The target is the potassium transporter TrkA from Actinomycetota.

Target sequence: MSEIEETVLPGVGVRHDFMSRGGRRVGVVSHASGRRDLLVYDTRDPDAVRASVELTVDEARTVADLLGGLTIIEHLGQVQQRIEGLAIEWLPLPESFQSTTIGDGEYRKRTGVSIVAIIRGHTTVPGPGPDEELEPGDVVVGVGSAESMERLRELLGI

Starting minibinder sequence: SLLEEFRAMLLGGPGVPIREFSQEEYEELIKEIEEEIKKTDDPNMKKHYEGVLEIAKFLYENPHAQRIFFNN

Folding the sequences together gives this model.
Amino acid sequence: MSEIEETVLPGVGVRHDFMSRGGRRVGVVSHASGRRDLLVYDTRDPDAVRASVELTVDEARTVADLLGGLTIIEHLGQVQQRIEGLAIEWLPLPESFQSTTIGDGEYRKRTGVSIVAIIRGHTTVPGPGPDEELEPGDVVVGVGSAESMERLRELLGI
Amino acid sequence: SLLEEFRAMLLGGPGVPIREFSQEEYEELIKEIEEEIKKTDDPNMKKHYEGVLEIAKFLYENPHAQRIFFNN
Repeated sequence: MSEIEETVLPGVGVRHDFMSRGGRRVGVVSHASGRRDLLVYDTRDPDAVRASVELTVDEARTVADLLGGLTIIEHLGQVQQRIEGLAIEWLPLPESFQSTTIGDGEYRKRTGVSIVAIIRGHTTVPGPGPDEELEPGDVVVGVGSAESMERLRELLGI
Repeated sequence: SLLEEFRAMLLGGPGVPIREFSQEEYEELIKEIEEEIKKTDDPNMKKHYEGVLEIAKFLYENPHAQRIFFNN
């Protein structure tokens, strides 16, 4: 892991920076308000900020979910064969599926399966919250036991 | 035990409670899994616990990823 530098910015917050493997410095400014600035530095002058994106608390959570959520799904796919009873399945929702939210479906409570992502066309939504809608044509990525997965398939009409 | 709880959350089942583990709980969990690996002579159970260990270490090192798994 690249060394993370911490710099206190009096009156503003704290900045954390690291050098990516590709040679570009990346940083985050954490403001006292909870706001986050995502920084990309210039390659020729690593002290110069090339781009800065101001993120709300919720937007920072979204970026973290995108970066980290896909990593855990890939990791589980790599180890699932070693863990007896663990299933990871990509479940396409049928055209007949009645749109509903994750929360209204209560899928983990009813089946034991965690919906860890929704694949919609070329877009992946990792860690969908209770307000995220499931629509016909979505692919649901589920994690749980094989028995629980059968219950989820029945519930989803698959 | 933490190991029993963690495996129950991974493998699921209707009504199985979920929660995020603290860093201290992951440290204890990892020790517990490592002890199970040393105790078991069954190669299939050893592979099983080694897989669980890999996931536990990943979540220990990346605690924000727990939310993806244990928060719906």

Every structure and binding effect described here is computed; none is measured.

Carrying Gly51Met, the binder is predicted to interact with the target more weakly than the starting design, our first baseline. Gly51, in binder helix 3, only grazes target Ile83. The methionine variant cannot be placed reliably, so it is only an inference that a long side chain lacks room here.

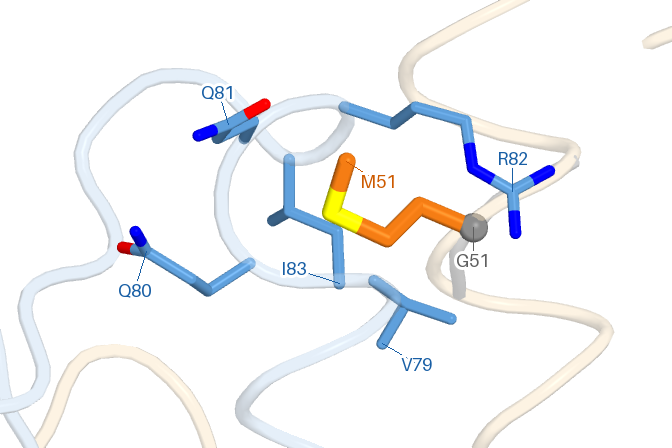
Gly51Met is laid onto the earlier design's pose near target Val79, Arg82 and Ile83, with the old side chain gray, the new one orange and target residues blue. In every panel, a dashed line is a polar contact in that particular model; a bond that most other predictions lack is treated as absent in the text.

As for Leu3Phe, the binder ends up binding about as well as before in the prediction. Neither side chain at this helix 1 position keeps a contact with the target, and the baseline stays as it is.

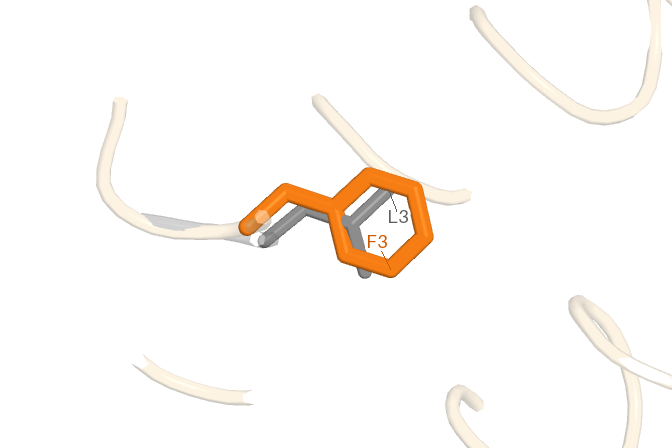
Leu3Phe is shown with no target residue close enough to draw.

The Ile55Leu variant's engagement with the target is predicted to intensify. In helix 3, isoleucine rests against target Val79 and Ile83, while leucine keeps Ile83 and trades Val79 for Leu76. The two are equal in size, so the gain probably comes from shape, with leucine's more distant branch suiting this hydrophobic patch. Leu55 joins the baseline.

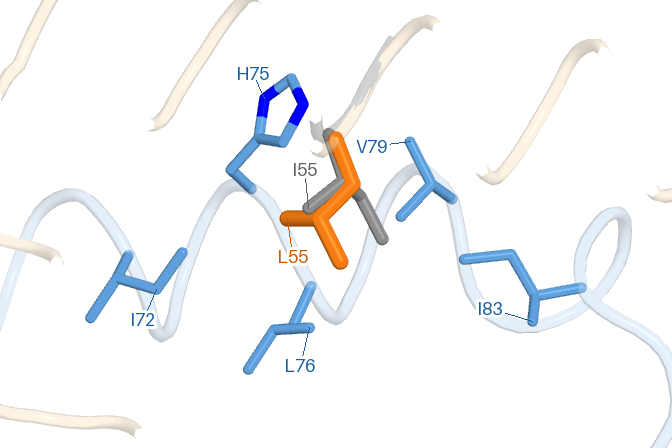
Ile55Leu is shown with target Leu76, Val79 and Ile83.

All told, the Ile68Ser variant is expected to bind more weakly. Ile68, in binder helix 4, lies against target Gly69, Ile72, Val116 and Gly127, which serine only brushes. Binder Ala65 also loses its contact with target Ile72. A small polar group seems to leave this largely nonpolar surface poorly covered.

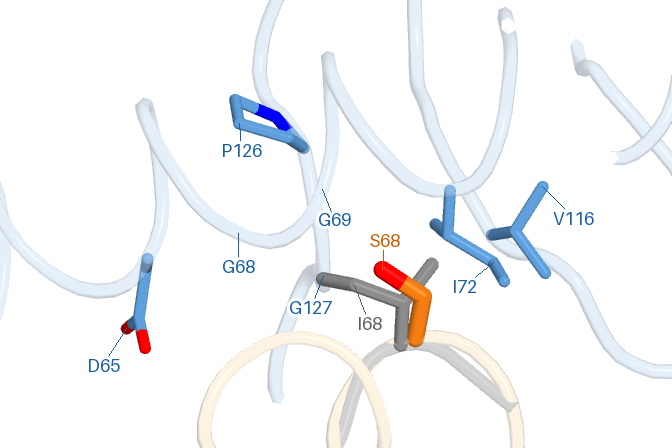
Ile68Ser is shown with target Gly69, Ile72, Val116 and Gly127.

Predicted binding with Leu11Tyr worsens. The helix 1 leucine sits against target Gly85 and Leu86, whereas the tyrosine variant has no dependable placement. The ring may be too bulky for the site, though there are no contacts to confirm that.

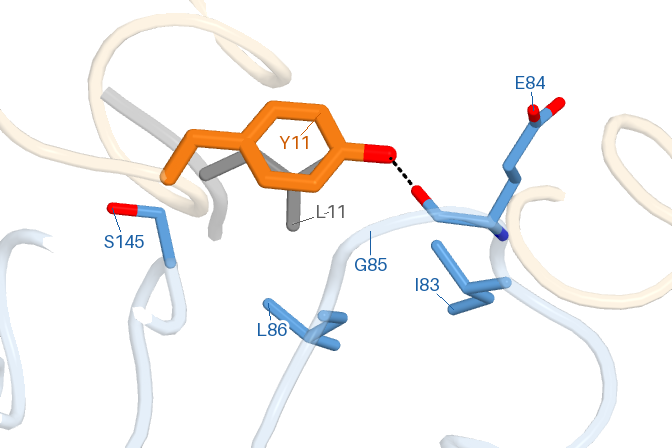
Leu11Tyr is shown with target Ile83, Gly85 and Leu86.

As a variant of the baseline, Leu55Arg is computed to be a far weaker binder. Leucine nestles against target Leu76 and Ile83, and with arginine the binding geometry becomes uncertain. Burying a charge among those hydrophobic side chains would presumably be costly.

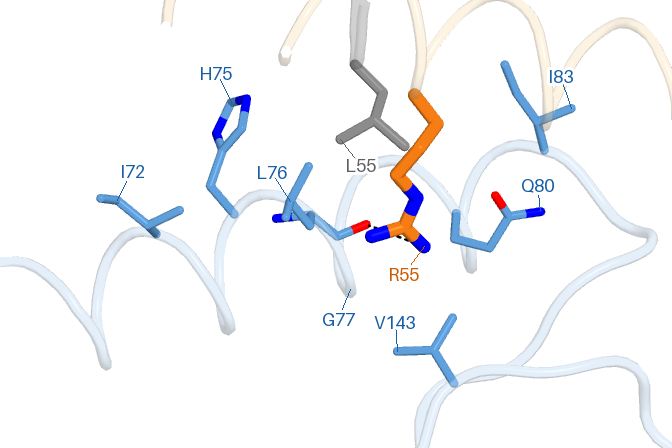
Leu55Arg is shown with target Ile72, Leu76 and Ile83.

With Pro14Trp/Ile68Gln, the binder forms a weaker modelled interaction than the baseline does. Binder Pro14, in a loop, lies against target Arg110, Thr111 and Arg151, while binder Ile68 covers the patch around target Ile72 and Val116. Neither replacement can be located with confidence, and this step cannot divide the loss between them.

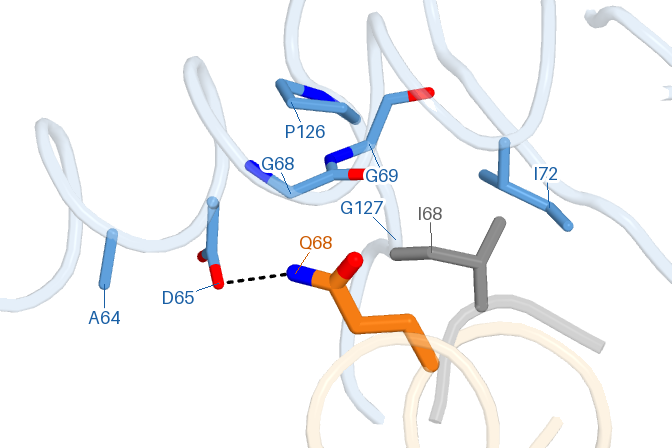
The Ile68Gln change is shown with target Asp65, Gly69, Ile72 and Gly127.

As for His64Tyr, the binder is predicted to end up binding better. The helix 4 histidine touches target Ala64, and tyrosine extends that contact to target Gly68. These small residues lie a helical turn apart and plausibly offer a flat surface for the larger ring. Tyr64 is carried forward alongside Leu55.

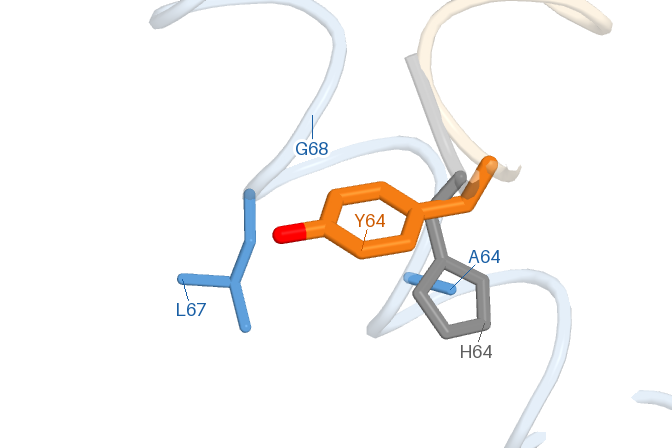
His64Tyr is shown with target Ala64, Leu67 and Gly68.

The Ile68Tyr variant's engagement is expected to fade. Tyrosine keeps target Gly69, Ile72 and Gly127, reaches Pro126 and hydrogen-bonds to Asp65, but gives up Val116. Next door, binder Phe69 loses target Val143 while gaining a backbone hydrogen bond to target Arg108. The new polar contacts apparently do not repay the lost packing against the two valines.

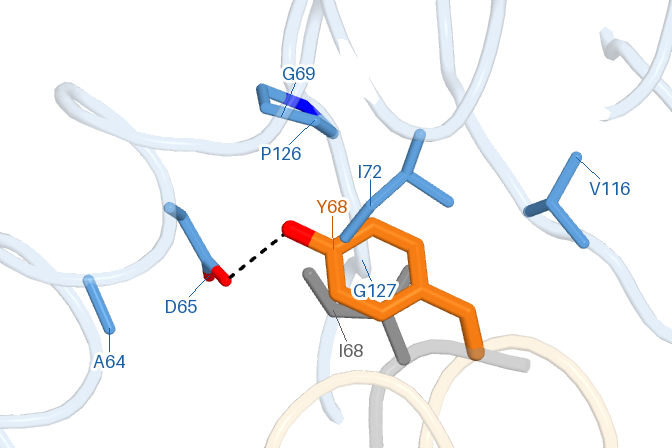
Ile68Tyr is shown with target Asp65, Ile72, Val116 and Pro126.

Overall, the Ile68Glu variant binds more weakly in the prediction. Of isoleucine's packing partners, glutamate keeps only target Gly127, and it brings a negative charge close to target Asp65. That aspartate also loses its salt bridge with binder Arg67. Repulsion and lost hydrophobic contact probably both contribute.

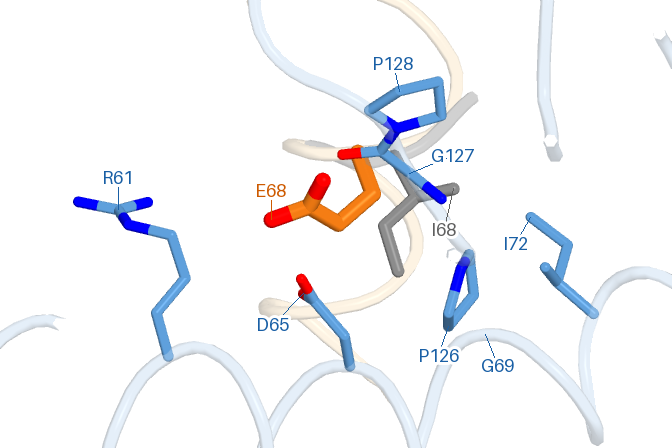
Ile68Glu is shown with target Arg61, Asp65, Ile72 and Gly127.

Computed binding with Leu11Phe/Arg67Lys worsens. Phenylalanine keeps target Leu86 and adds Ile83 and Gly85, but binder His48 loses its hold on target Ile83 and Glu84, and binder Lys47 leaves target Arg82. In helix 4, Arg67 pairs with target Asp65 despite the nearby positive charge of target Arg61, whereas lysine makes no lasting contact. Crowding by the ring, the missing salt bridge or both could be responsible.

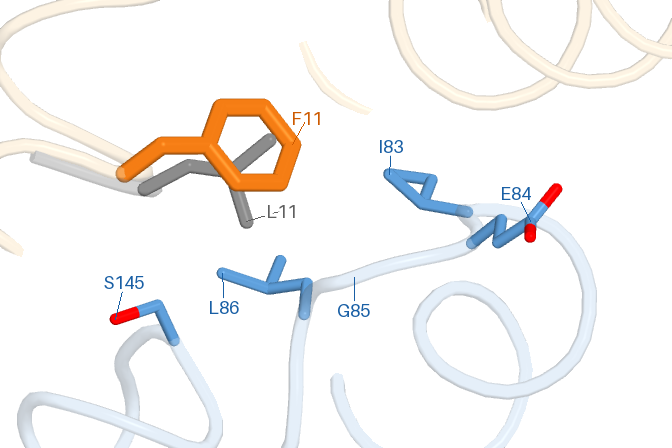
The Leu11Phe change is shown with target Ile83, Gly85 and Leu86.

Set against the baseline, Phe69Leu is predicted to be a far stronger binder. Both residues at this helix 4 position touch target Val143 and make a backbone hydrogen bond to target Ser114, and leucine actually drops the contact with target Leu76. The contacts do not explain so large a gain, although the smaller side chain may seat more easily. Leu69 enters the baseline.

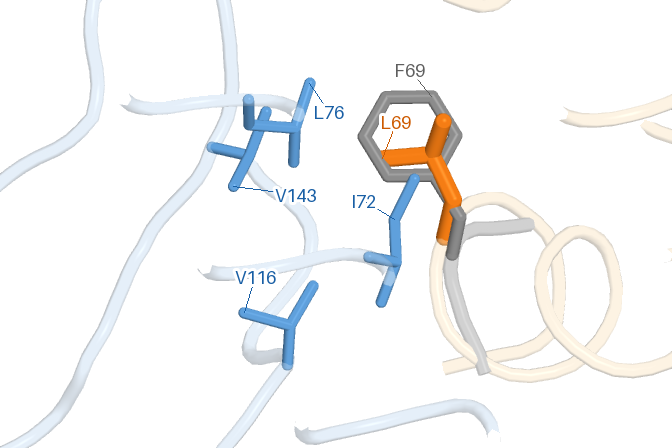
Phe69Leu is shown with target Ile72, Leu76, Val116 and Val143.

Carrying Leu55Asn/Ile68Asn, the binder has a far weaker predicted interaction than the baseline. Binder Leu55 meets target Leu76 and Ile83, and binder Ile68 spreads over target Asp65, Gly68, Gly69, Ile72, Val116 and Gly127. With the asparagines, no trustworthy arrangement emerges. Polar amides are probably poor substitutes at these hydrophobic anchors, though their separate costs are unknown.

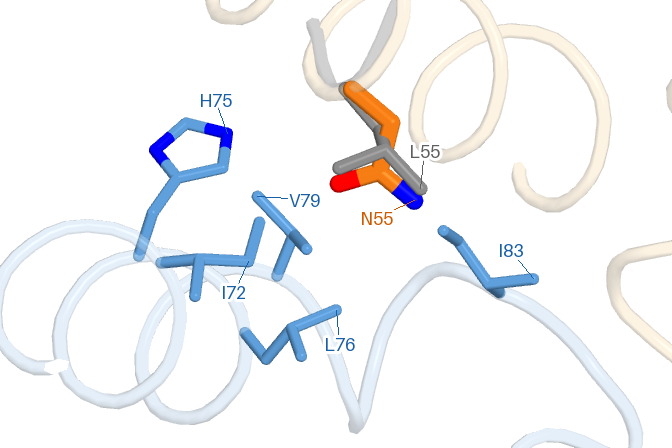
The Leu55Asn change is laid onto the earlier design's pose near target Leu76, Val79 and Ile83.

As for Gly12Ser/His48Val, the binder ends up with far worse computed binding. Its loop residue Gly12 makes a backbone hydrogen bond to target Ser148. Its His48, in helix 3, leans on target Ile83 and Glu84 and hydrogen-bonds to the latter's backbone. The variant's position on the target is unresolved. Valine cannot make histidine's side-chain bond and serine may restrict the loop, so either could matter.

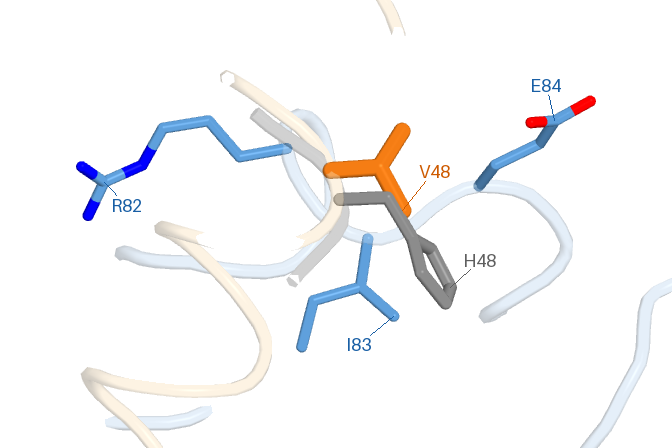
The His48Val change is shown with target Arg82, Ile83 and Glu84.

When Leu55Arg is tried on the baseline that now includes Tyr64 and Leu69, predicted engagement fades sharply. Leucine's packing against target Leu76 and Ile83 again gives way to an ill-defined complex. The gains in helix 4 do not appear to make a charge tolerable here.

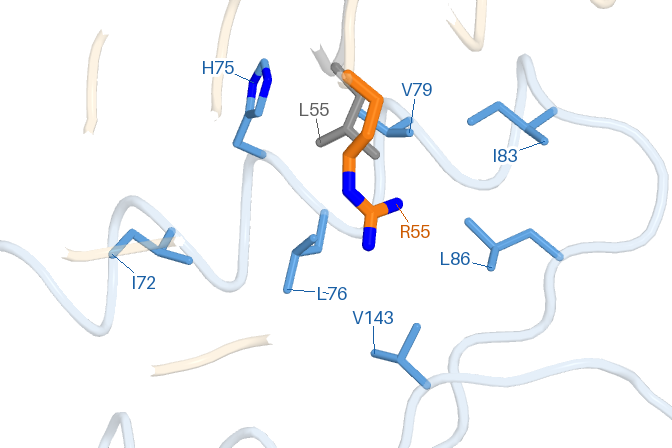
Leu55Arg is shown with target Leu76, Val79, Ile83 and Leu86.

All told, the Met9Glu variant is modelled as binding far more weakly. This helix 1 position keeps its backbone hydrogen bond to target Arg108, and glutamate adds a salt bridge to the same residue. Binder Phe70 also gains a backbone hydrogen bond to that arginine, and binder Glu54 meets target His75. These contacts do not account for the loss. An ion pair need not repay the cost of stripping water from its charges, which is one possible reason.

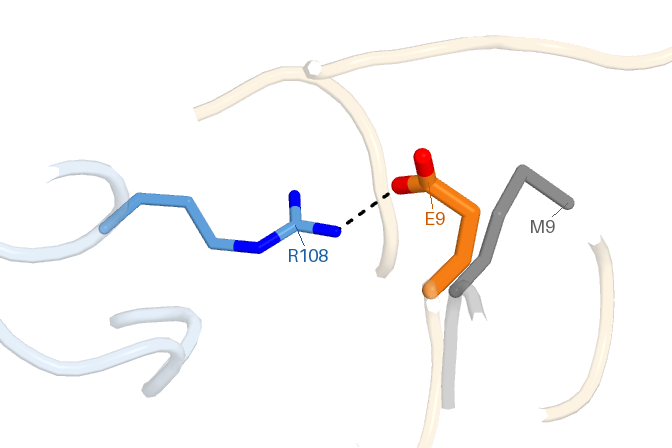
Met9Glu is shown with target Arg108.

Binding with Leu10Ile/Leu55Ile is predicted to worsen greatly. In helix 1, Leu10 rests on target Ile83 and Leu86, while isoleucine only skims target Leu86 and Gly144. Binder Ile55 touches target Leu76, Val79 and Ile83, so reaching Leu76 may not be all that sets leucine apart there. Binder His48 and Ile68 each lose some packing too. Branching near the backbone may fit poorly at both changed sites, but only position 55 has been compared on its own.

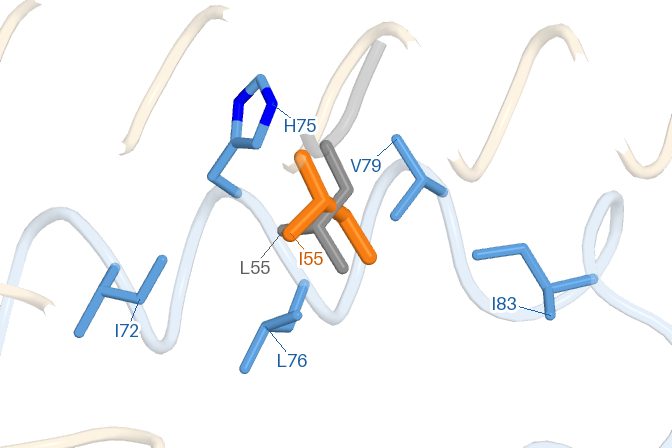
The Leu55Ile change is shown with target Leu76, Val79 and Ile83.

As a variant of the baseline, Leu11Val is expected to be a weaker binder. Valine still touches target Leu86, but binder Leu10 comes away from target Ile83 and Leu86, and binder Arg67 loses its salt bridge to target Asp65. The shorter side chain may keep its own contact by shifting how the binder sits.

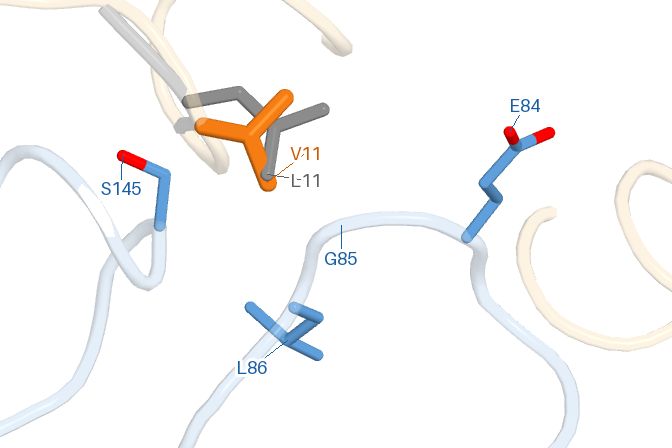
Leu11Val is shown with target Gly85, Leu86 and Ser145.

Carrying Glu50Asp/Glu54Asp, the binder forms a stronger predicted interaction than the baseline. In helix 3, Glu50 has no persistent partner, whereas Asp50 forms a salt bridge with target Arg82. Binder Asp54 keeps glutamate's contact with target Val79 and its bridge to Arg82, and adds packing against that arginine and a hydrogen bond to target His75. Shorter side chains may hold their charges in better positions, though neither change can be credited alone. Both are kept.

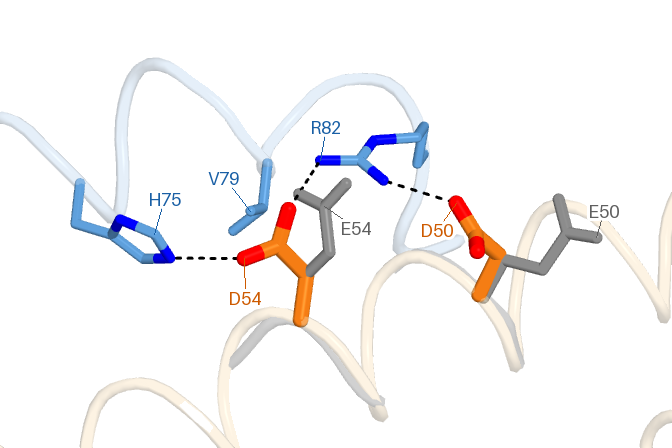
Glu50Asp/Glu54Asp is shown with target His75, Val79 and Arg82.

The best design of the series carries Glu50Asp/Glu54Asp/Ile55Leu/His64Tyr/Phe69Leu. It is predicted to bind far better than the start, and its interface is modelled with confidence.

Final sequence: SLLEEFRAMLLGGPGVPIREFSQEEYEELIKEIEEEIKKTDDPNMKKHYDGVLDLAKFLYENPYAQRILFNN

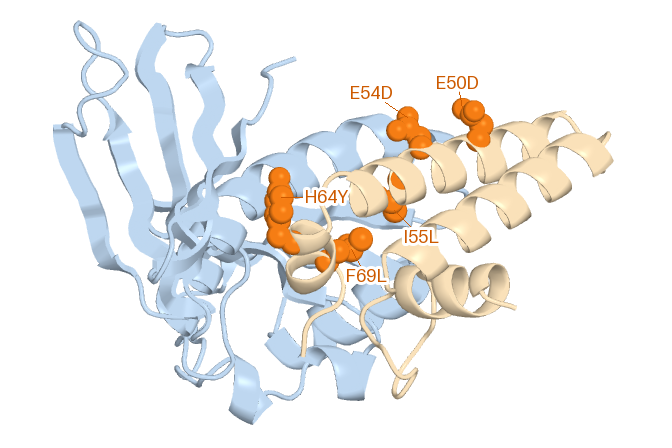
The whole final complex is shown with the target pale blue, the binder pale orange and the side chains that differ from the start as orange spheres.

For this target, the predictions favor medium-sized aliphatic side chains at the heart of the interface. Binder position 55 does best with leucine against target Leu76 and Ile83, position 68 with isoleucine against target Ile72 and Val116, and position 69 with leucine rather than phenylalanine against target Val143. Near target Leu86, they favor leucine at binder position 11 and, less certainly, at 10. A larger ring is welcome at binder position 64, where tyrosine lies over target Ala64.

Around that core, they favor aspartates together at binder positions 50 and 54, facing target Arg82. Binder Gly12, Pro14, His48 and Arg67 all contact the target and seem worth keeping, though each is replaced only alongside another change. The things to avoid are arginine at binder position 55, polar, acidic or aromatic replacements at 68, valine or tyrosine at 11, methionine in place of Gly51, and glutamate in place of Met9. An added hydrogen bond or salt bridge does not by itself promise better predicted binding, especially when hydrophobic packing is given up to make it.